Fitting a nanobody to an acidic sheet

How do you grip a surface that is both oily and charged? That is the problem at this site on a DUF2188 domain-containing protein from Rhizobiaceae, where valines and tyrosines lie among aspartates and a glutamate on strands and loops. Covering nonpolar groups is generally favorable, but pulling water away from a carboxylate is costly unless it gets a new partner.

Here a script mutates a nanobody, and each mutant is compared with the baseline, the best design so far. All structures and binding changes are computed by a model that judges predicted interfaces; none is measured.

Target sequence: MDLYVMPWKPDDDVYGEAAGLACDDRVLDLVVTHGDGTFYWEVVDGCDSIACGTATSAAEARRAAETAGRRAFIRAA

Starting nanobody: QLQLVESGGGLVQAGGSMRLSCAASRNFGISKMGWHRQAPGKQRELVAKIFRENTDYADSVKGRFTISRDNTKNTVYLQMNSLKVEDTAVYYCAAYSILFRRTYWGQGTQVTVSS

This is the structural model for those sequences.
Amino acid sequence: MDLYVMPWKPDDDVYGEAAGLACDDRVLDLVVTHGDGTFYWEVVDGCDSIACGTATSAAEARRAAETAGRRAFIRAA
Amino acid sequence: QLQLVESGGGLVQAGGSMRLSCAASRNFGISKMGWHRQAPGKQRELVAKIFRENTDYADSVKGRFTISRDNTKNTVYLQMNSLKVEDTAVYYCAAYSILFRRTYWGQGTQVTVSS
Repeated sequence: MDLYVMPWKPDDDVYGEAAGLACDDRVLDLVVTHGDGTFYWEVVDGCDSIACGTATSAAEARRAAETAGRRAFIRAA
Repeated sequence: QLQLVESGGGLVQAGGSMRLSCAASRNFGISKMGWHRQAPGKQRELVAKIFRENTDYADSVKGRFTISRDNTKNTVYLQMNSLKVEDTAVYYCAAYSILFRRTYWGQGTQVTVSS
């Protein structure tokens, strides 16, 4: 299982930043939304949110999204 | 707070086209948006969803309807082509938030397709 995190980039659609987590021929979207003093993270499969949470910094939110995304791939195997 | 305002509905002949717009007030992360519709006497049903470049459609509208988003205006669109009388309904814009366990709805716009 080769997991690859695509670079985090600013993304206007999510009001923050997004990245991809790729494994074989599947890609999960990783999202961090910059809220008012809170950072919201999501793992999205197509149009479906499959994990989410909050964090106190963008870096923490990015790591949380990556961790949850990896867990989702492991669970699906 | 988040407000969704639909526009573009009205009367159209079967076979015709119409474009609905939904403007979202500037707010916190509403990364997922969609369109639902409710015909008289029926339950509200999903028509289309969009998240970034990903889209999903109800089978009844695939190939005829296209959802799109203007990143610069917080606006989502529904292009409806090859309209049928059975597409007659009130169309509702939706913004989905799993974090707040809530769907935000617009007030709806009537689409009437005459034969």

Numbering is sequential along each chain and follows no antibody scheme. Residues belong to the nanobody unless marked as the target's.

All three binding loops take part at the start. In CDR1, Ser31 hydrogen-bonds to target Glu42. In CDR2, Phe51 lies against target Asp29, Val31, Val44 and Cys47, while Lys49 and Arg52 form salt bridges. CDR3 adds nonpolar contact through Ile98 and Leu99.

What does leucine in place of Ile30 do in CDR1?

Prediction: Binding is expected to stay about the same, so the baseline stands. Isoleucine grazes target Tyr15, and its isomer just as lightly grazes target Asp13. Ser31 loses its bond to target Glu42 and framework Asn74 stops resting on target Tyr15, at little apparent cost.

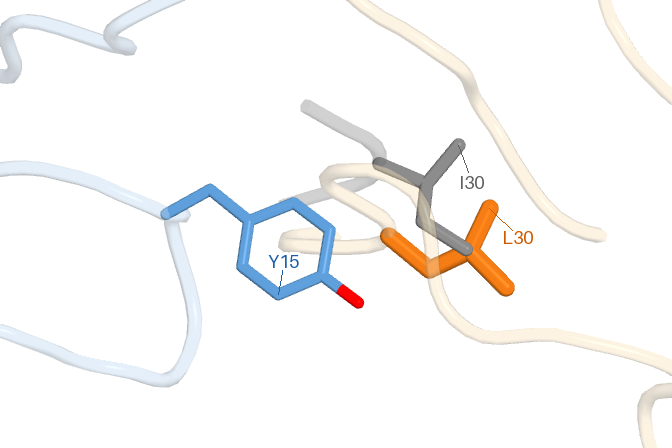
Leucine (orange) in place of Ile30 (gray), with target Tyr15 (blue). These views use one predicted model apiece and draw its polar contacts as dashes; the text counts only contacts that most of the models share.

How about histidine in place of Phe51 and phenylalanine in place of Asn54, both in CDR2?

Prediction: The pair is predicted to diminish binding and is dropped. It makes the ring over the target's valines smaller and more polar, and removes the amide that hydrogen-bonds to target Asp29 and the backbone of target Gly46. Either could matter, but the mutant cannot be placed reliably, so its contacts are unknown.

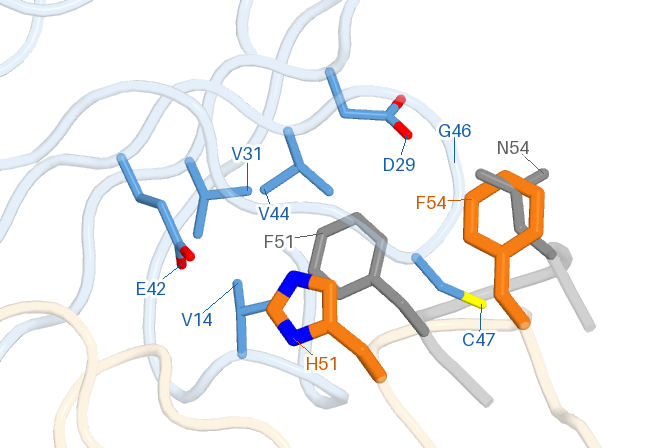
His51 and Phe54, with target Asp29, Val31, Val44, Gly46 and Cys47.

What happens with phenylalanine in place of Lys32 in CDR1 and leucine in place of Ile98 in CDR3?

Prediction: Together they are predicted to boost binding, and both enter the baseline. Lys32 only brushes target Cys47 and Ser49, whereas Phe32 rests on target Val44. Residue 98 moves from target Ser49 and Cys52 to target Val14 as the nanobody shifts. Ser31 trades target Glu42 for the backbone of target Asp13, and Phe51 leaves target Val31.

The new valine contacts plausibly outweigh an awkward approach of Asp56 to the like-charged target Asp48, though neither mutation can be credited alone.

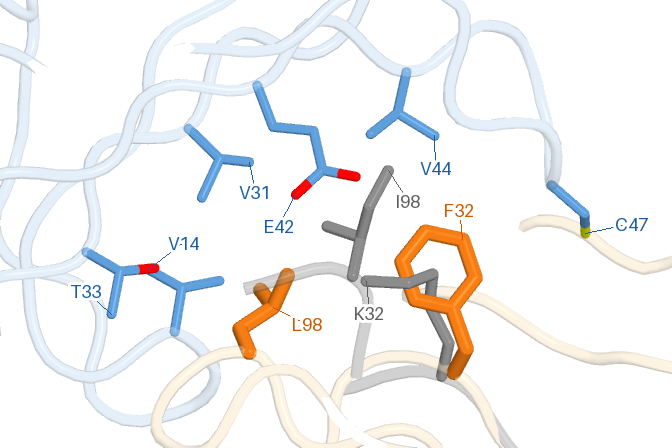
Phe32 and Leu98, with the old nanobody overlaid on the new pose, and target Val14, Thr33, Glu42, Val44 and Cys47.

What of methionine in place of Phe28 and histidine in place of Ser31 in CDR1, plus tyrosine in place of Thr55 in CDR2?

Prediction: Modelled binding diminishes sharply, and the baseline stays. Phe28 has no lasting target contact and Thr55 skims target Cys47, but Ser31 bonds to the target backbone, where histidine may be too bulky. With three mutations and no dependable pose, that remains a guess.

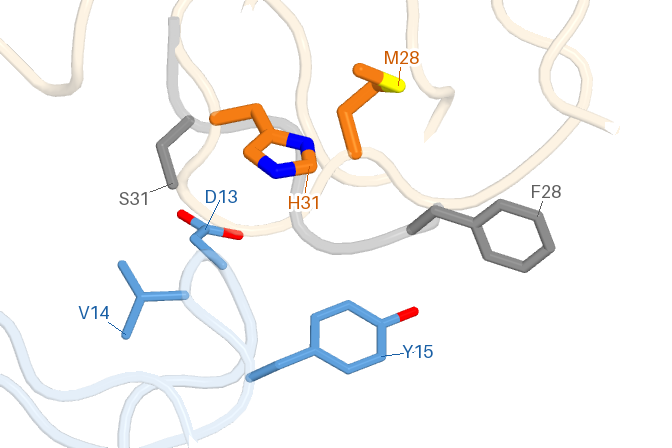
His31 and Met28 overlaid on the earlier pose, with target Asp13, Val14 and Tyr15.

What does phenylalanine in place of Tyr96 do in CDR3?

Prediction: This mutation is predicted to boost binding greatly, and it is kept. Only a hydroxyl is removed, and neither ring touches the target consistently. Elsewhere, Leu98 gains contact with target Glu42 and Asp56 comes off target Cys47. CDR3 may settle differently, but the contacts do not explain so large a gain.

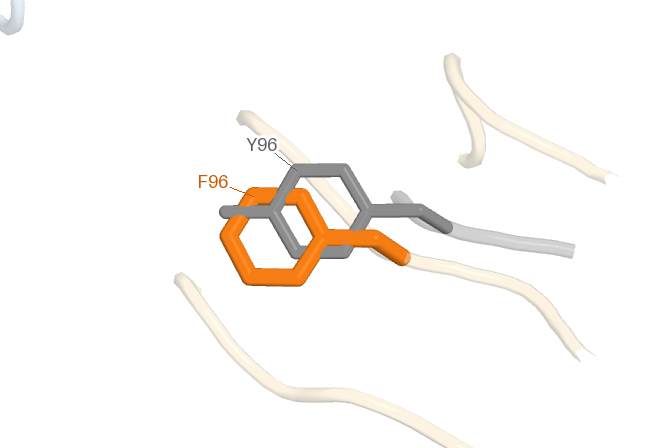
Phenylalanine in place of Tyr96, with no target residue close enough to draw.

How do tryptophan in place of Phe28 and leucine in place of Ile30 in CDR1 fare with glutamate in place of Arg102 in CDR3?

Prediction: Computed binding is essentially unchanged, and the mutant is set aside. Ile30 only skims target Asp13 and Tyr15, and none of the other old or new side chains holds a target contact beyond Leu30 brushing target Asp13. That may be why a larger ring and a reversed charge are tolerated.

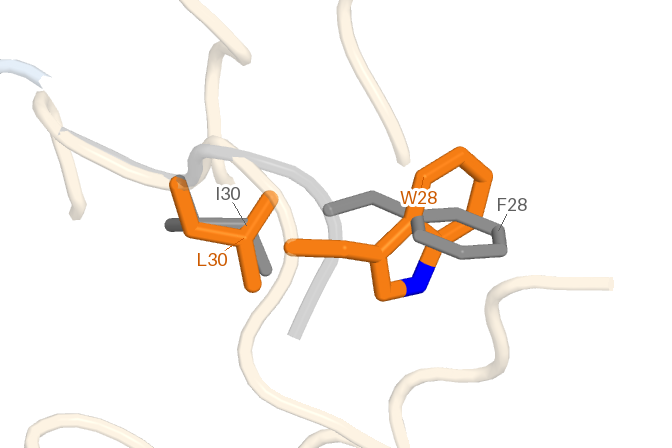
Leu30 and Trp28, with no target residue close enough to draw.

What about aspartate in place of Asn27 in CDR1?

Prediction: It is predicted to diminish binding severely, so Asn27 stays. The asparagine hydrogen-bonds to target Tyr15, while aspartate finds no regular partner. The nanobody shifts, parting Phe32 from target Val44 and Leu98 from target Val14, and returning Ser31 to target Glu42. The lost bond, or added negative charge near an acidic surface, may drive the move.

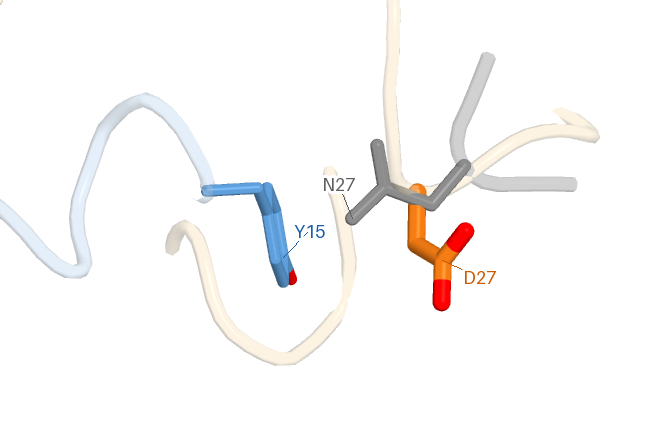
Asp27 and target Tyr15, with the old nanobody overlaid on the new pose.

What follows from leucine in place of Ile30 in CDR1, with glutamate in place of Arg102 and aspartate in place of Thr103 in CDR3?

Prediction: The trio is predicted to boost binding and becomes the baseline. None of the new side chains steadily touches the target, but the backbone of Gly29 gains a hydrogen bond to target Tyr15, suggesting an indirect effect on loop shape. Asp103 cannot take sole credit, since the earlier mutant with Leu30 and Glu102 also carries Trp28.

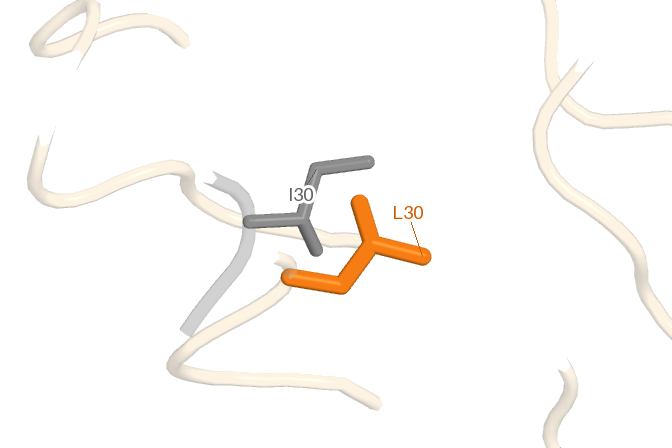
Leucine in place of Ile30, with no target residue close enough to draw.

How does glutamate in place of Thr55 fare in CDR2?

Prediction: Expected binding holds level, and Thr55 is retained. Both side chains merely graze target Cys47, so the added charge probably stays in water.

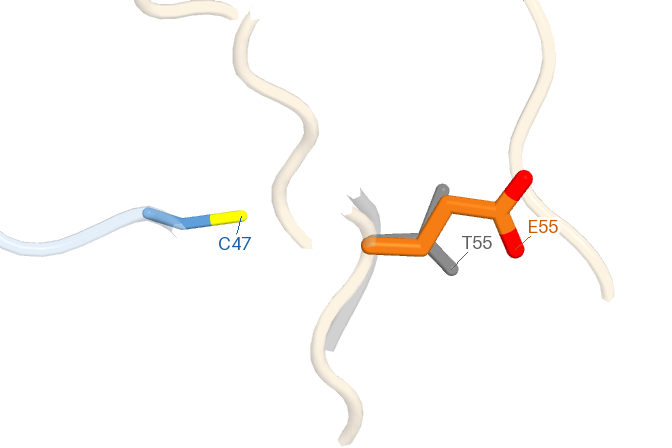
Glutamate in place of Thr55, with target Cys47.

What about one mutation per loop: asparagine in place of Ser31, methionine in place of Phe51 and histidine in place of Leu99?

Prediction: These are predicted to diminish binding greatly, and none is kept. In the baseline, Ser31 bonds to the backbone of target Asp13, Phe51 covers target Val14, Val44 and Cys47, and Leu99 lies against target Tyr15 and Thr33. A larger amide, a flexible chain and a polar ring could each spoil that fit, though no trustworthy pose shows how.

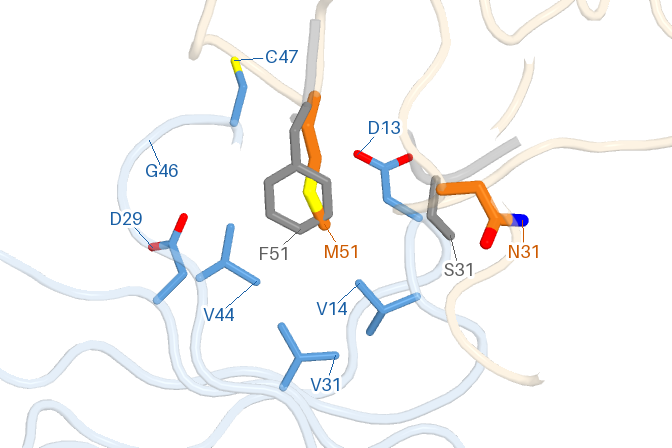
Met51 and Asn31 overlaid on the earlier pose, with target Asp13, Val14, Val44 and Cys47.

What comes of asparagine in place of Ile50 and glutamine in place of Arg52 in CDR2, with glutamine in place of Leu98 in CDR3?

Prediction: Modelled binding falls steeply, leaving the baseline as it is. Ile50 hardly meets the target, but Arg52 forms salt bridges with target Asp11 and Asp29, and Leu98 sits against target Val14, Thr33 and Glu42. Neutral amides offer neither the charge nor the oily surface, a likely explanation, although the mutant's placement is uncertain.

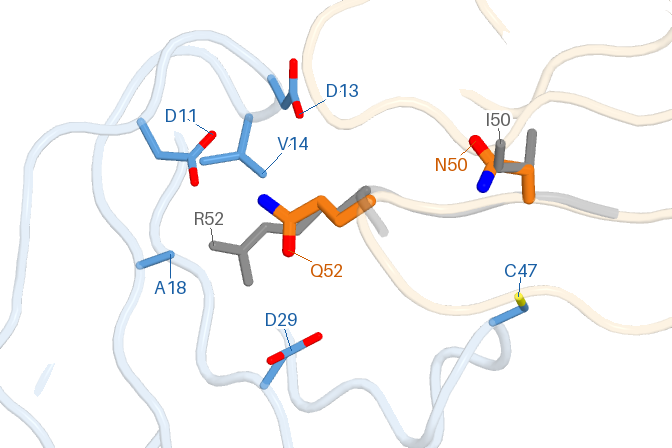
Gln52 and Asn50 overlaid on the earlier pose, with target Asp11, Val14, Asp29 and Cys47.

And asparagine in place of Phe51 in CDR2, with tryptophan in place of Arg101 in CDR3?

Prediction: The pair is predicted to diminish binding heavily and is discarded. Asparagine seems too small and polar for the patch under Phe51. Arg101 lies on target Tyr40 and forms a salt bridge with target Glu42, which tryptophan cannot reproduce. No reliable pose emerges, and the two effects cannot be separated.

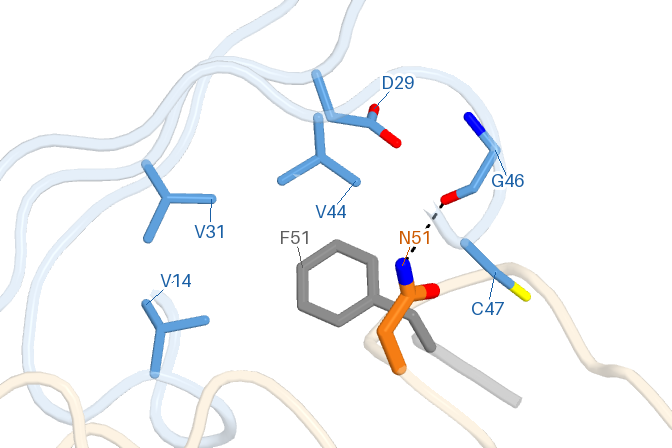
Asparagine in place of Phe51, with target Val14, Val31, Val44 and Cys47.

What happens with isoleucine in place of Phe28 in CDR1, plus tyrosine in place of Phe96 and methionine in place of Leu99 in CDR3?

Prediction: Computed binding is much diminished, and the baseline holds. Met99 keeps leucine's contact with target Tyr15 but misses target Thr33, and Ile28 loses phenylalanine's faint touch on target Tyr15. Gly29 and Ser31 both lose their hydrogen bonds to the target. Restoring Tyr96 also undoes an earlier large gain, so methionine need not be the cause.

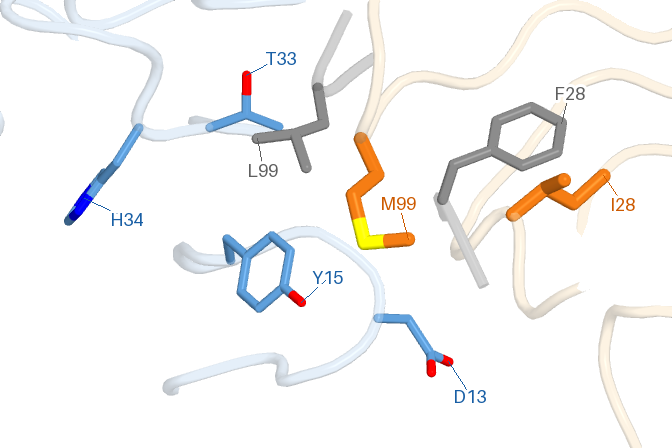
Met99 and Ile28, with target Asp13, Tyr15, Thr33 and His34.

What does aspartate in place of Phe28 do in CDR1?

Prediction: A large loss of binding is predicted, so Phe28 remains. The ring only brushes target Tyr15 and aspartate makes no lasting contact, yet the nanobody moves. Gly29 loses its bond to target Tyr15, Phe32 leaves target Val44, and Ser31 switches to target Glu42. Since tryptophan appears tolerated here, an aromatic ring may help shape CDR1, while an acid may also be repelled by the target.

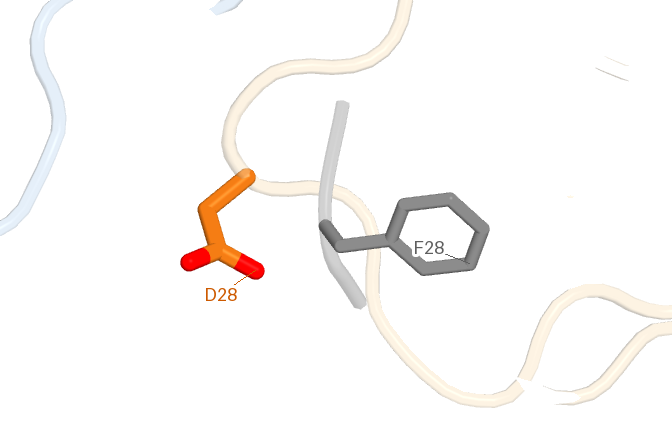
Aspartate in place of Phe28, with the old nanobody overlaid on the new pose and no target residue drawn.

How about isoleucine in place of Phe28 in CDR1 and tyrosine in place of Phe51 in CDR2?

Prediction: They are predicted to diminish binding sharply, and neither is adopted. Tyrosine could bring a hydroxyl onto the nonpolar patch of target Val14, Val44 and Cys47, while isoleucine removes the ring that may support CDR1. The pose is too uncertain to check either idea.

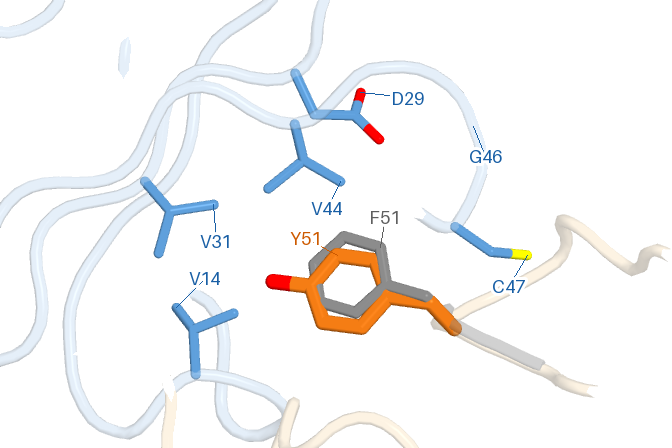
Tyr51 overlaid on the earlier pose, with target Val14, Val31, Val44 and Cys47.

What does glycine in place of Leu99 do in CDR3?

Prediction: Modelled binding diminishes greatly, and Leu99 stays. Glycine has no side chain to lay against target Tyr15 and Thr33, and the mutant has no convincing pose. Lost packing and a floppier loop are both plausible causes.

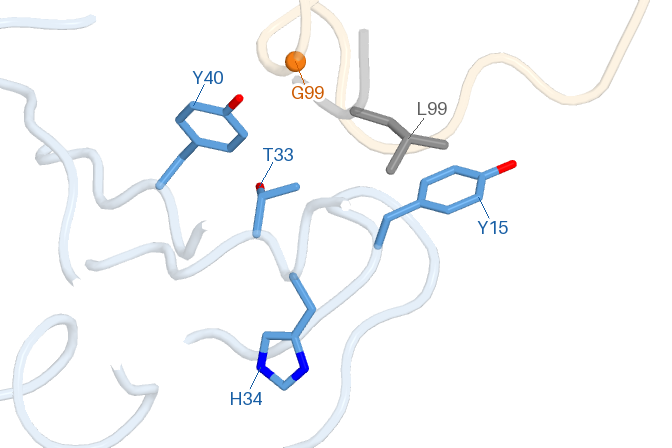
Gly99 overlaid on the earlier pose, with target Tyr15, Thr33, His34 and Tyr40.

What of alanine in place of Gly29 in CDR1, with lysine in place of Leu99 and phenylalanine in place of Arg101 in CDR3?

Prediction: This set is predicted to diminish binding severely and is not kept. Ala29 and Lys99 meet target Tyr40, Lys99 forms a salt bridge with target Asp36, and Phe101 reaches target Cys52 and Gly53. In exchange, these positions give up target Tyr15, Thr33 and Glu42, Phe32 leaves target Val44 and Cys47, and Ser31 releases the target backbone. The new contacts apparently cannot repay those losses.

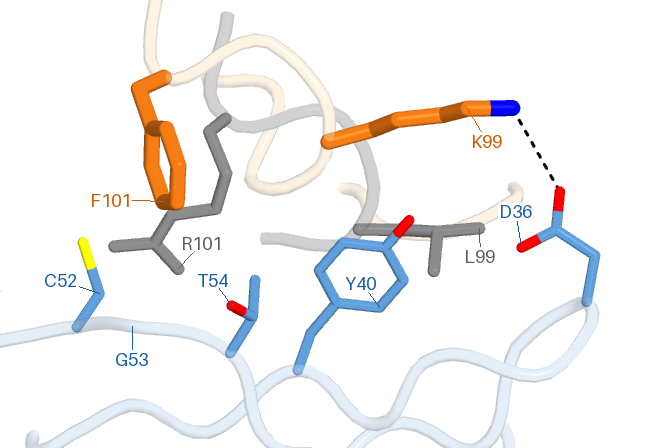
Phe101 and Lys99, with the old nanobody overlaid on the new pose, and target Asp36, Tyr40, Cys52, Gly53 and Thr54.

The best design overall carries Leu30, Phe32, Phe96, Leu98, Glu102 and Asp103. It is predicted to bind far better than the starting nanobody, and its interface is modelled with confidence.

Its sequence: QLQLVESGGGLVQAGGSMRLSCAASRNFGLSFMGWHRQAPGKQRELVAKIFRENTDYADSVKGRFTISRDNTKNTVYLQMNSLKVEDTAVYYCAAFSLLFREDYWGQGTQVTVSS

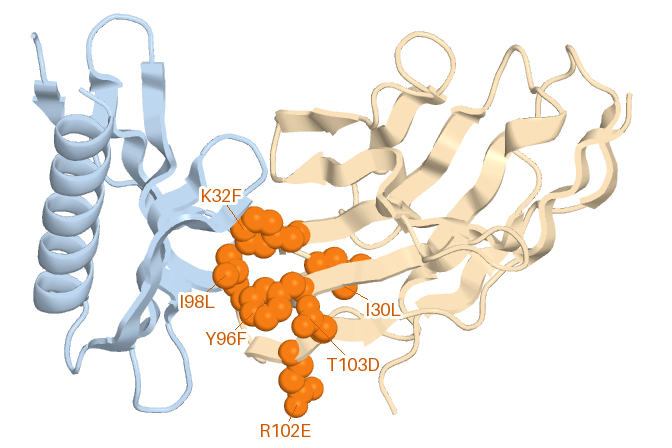
The whole final complex, with the target pale blue, the nanobody pale orange and side chains that differ from the start as orange spheres.

So what does this target want? The predictions favor hydrophobic side chains over its nonpolar patches: Phe32 and Phe51 on target Val44 and Cys47, Leu98 on target Val14 and Thr33, and Leu99 on target Tyr15 and Thr33. Around these, positive charges meet the acids. Lys49 pairs with target Asp48, Arg52 with target Asp11 and Asp29, framework Lys73 with target Asp13, and Arg101 with target Glu42.

Small residues supply hydrogen bonds, from Gly29 to target Tyr15 and from Ser31 and Asn54 to the target backbone. The predictions also favor asparagine at 27, an aromatic ring at 28 and phenylalanine over tyrosine at 96, although the latter two positions scarcely reach the target, if at all.

They argue against aspartate at 27 or 28 and glycine at 99. Combined mutants add less certain warnings against replacing Phe51, enlarging Ser31 or removing the paired arginines. Added acids are tolerated at 55, 102 and 103, which lie at the edge of the interface or beyond it.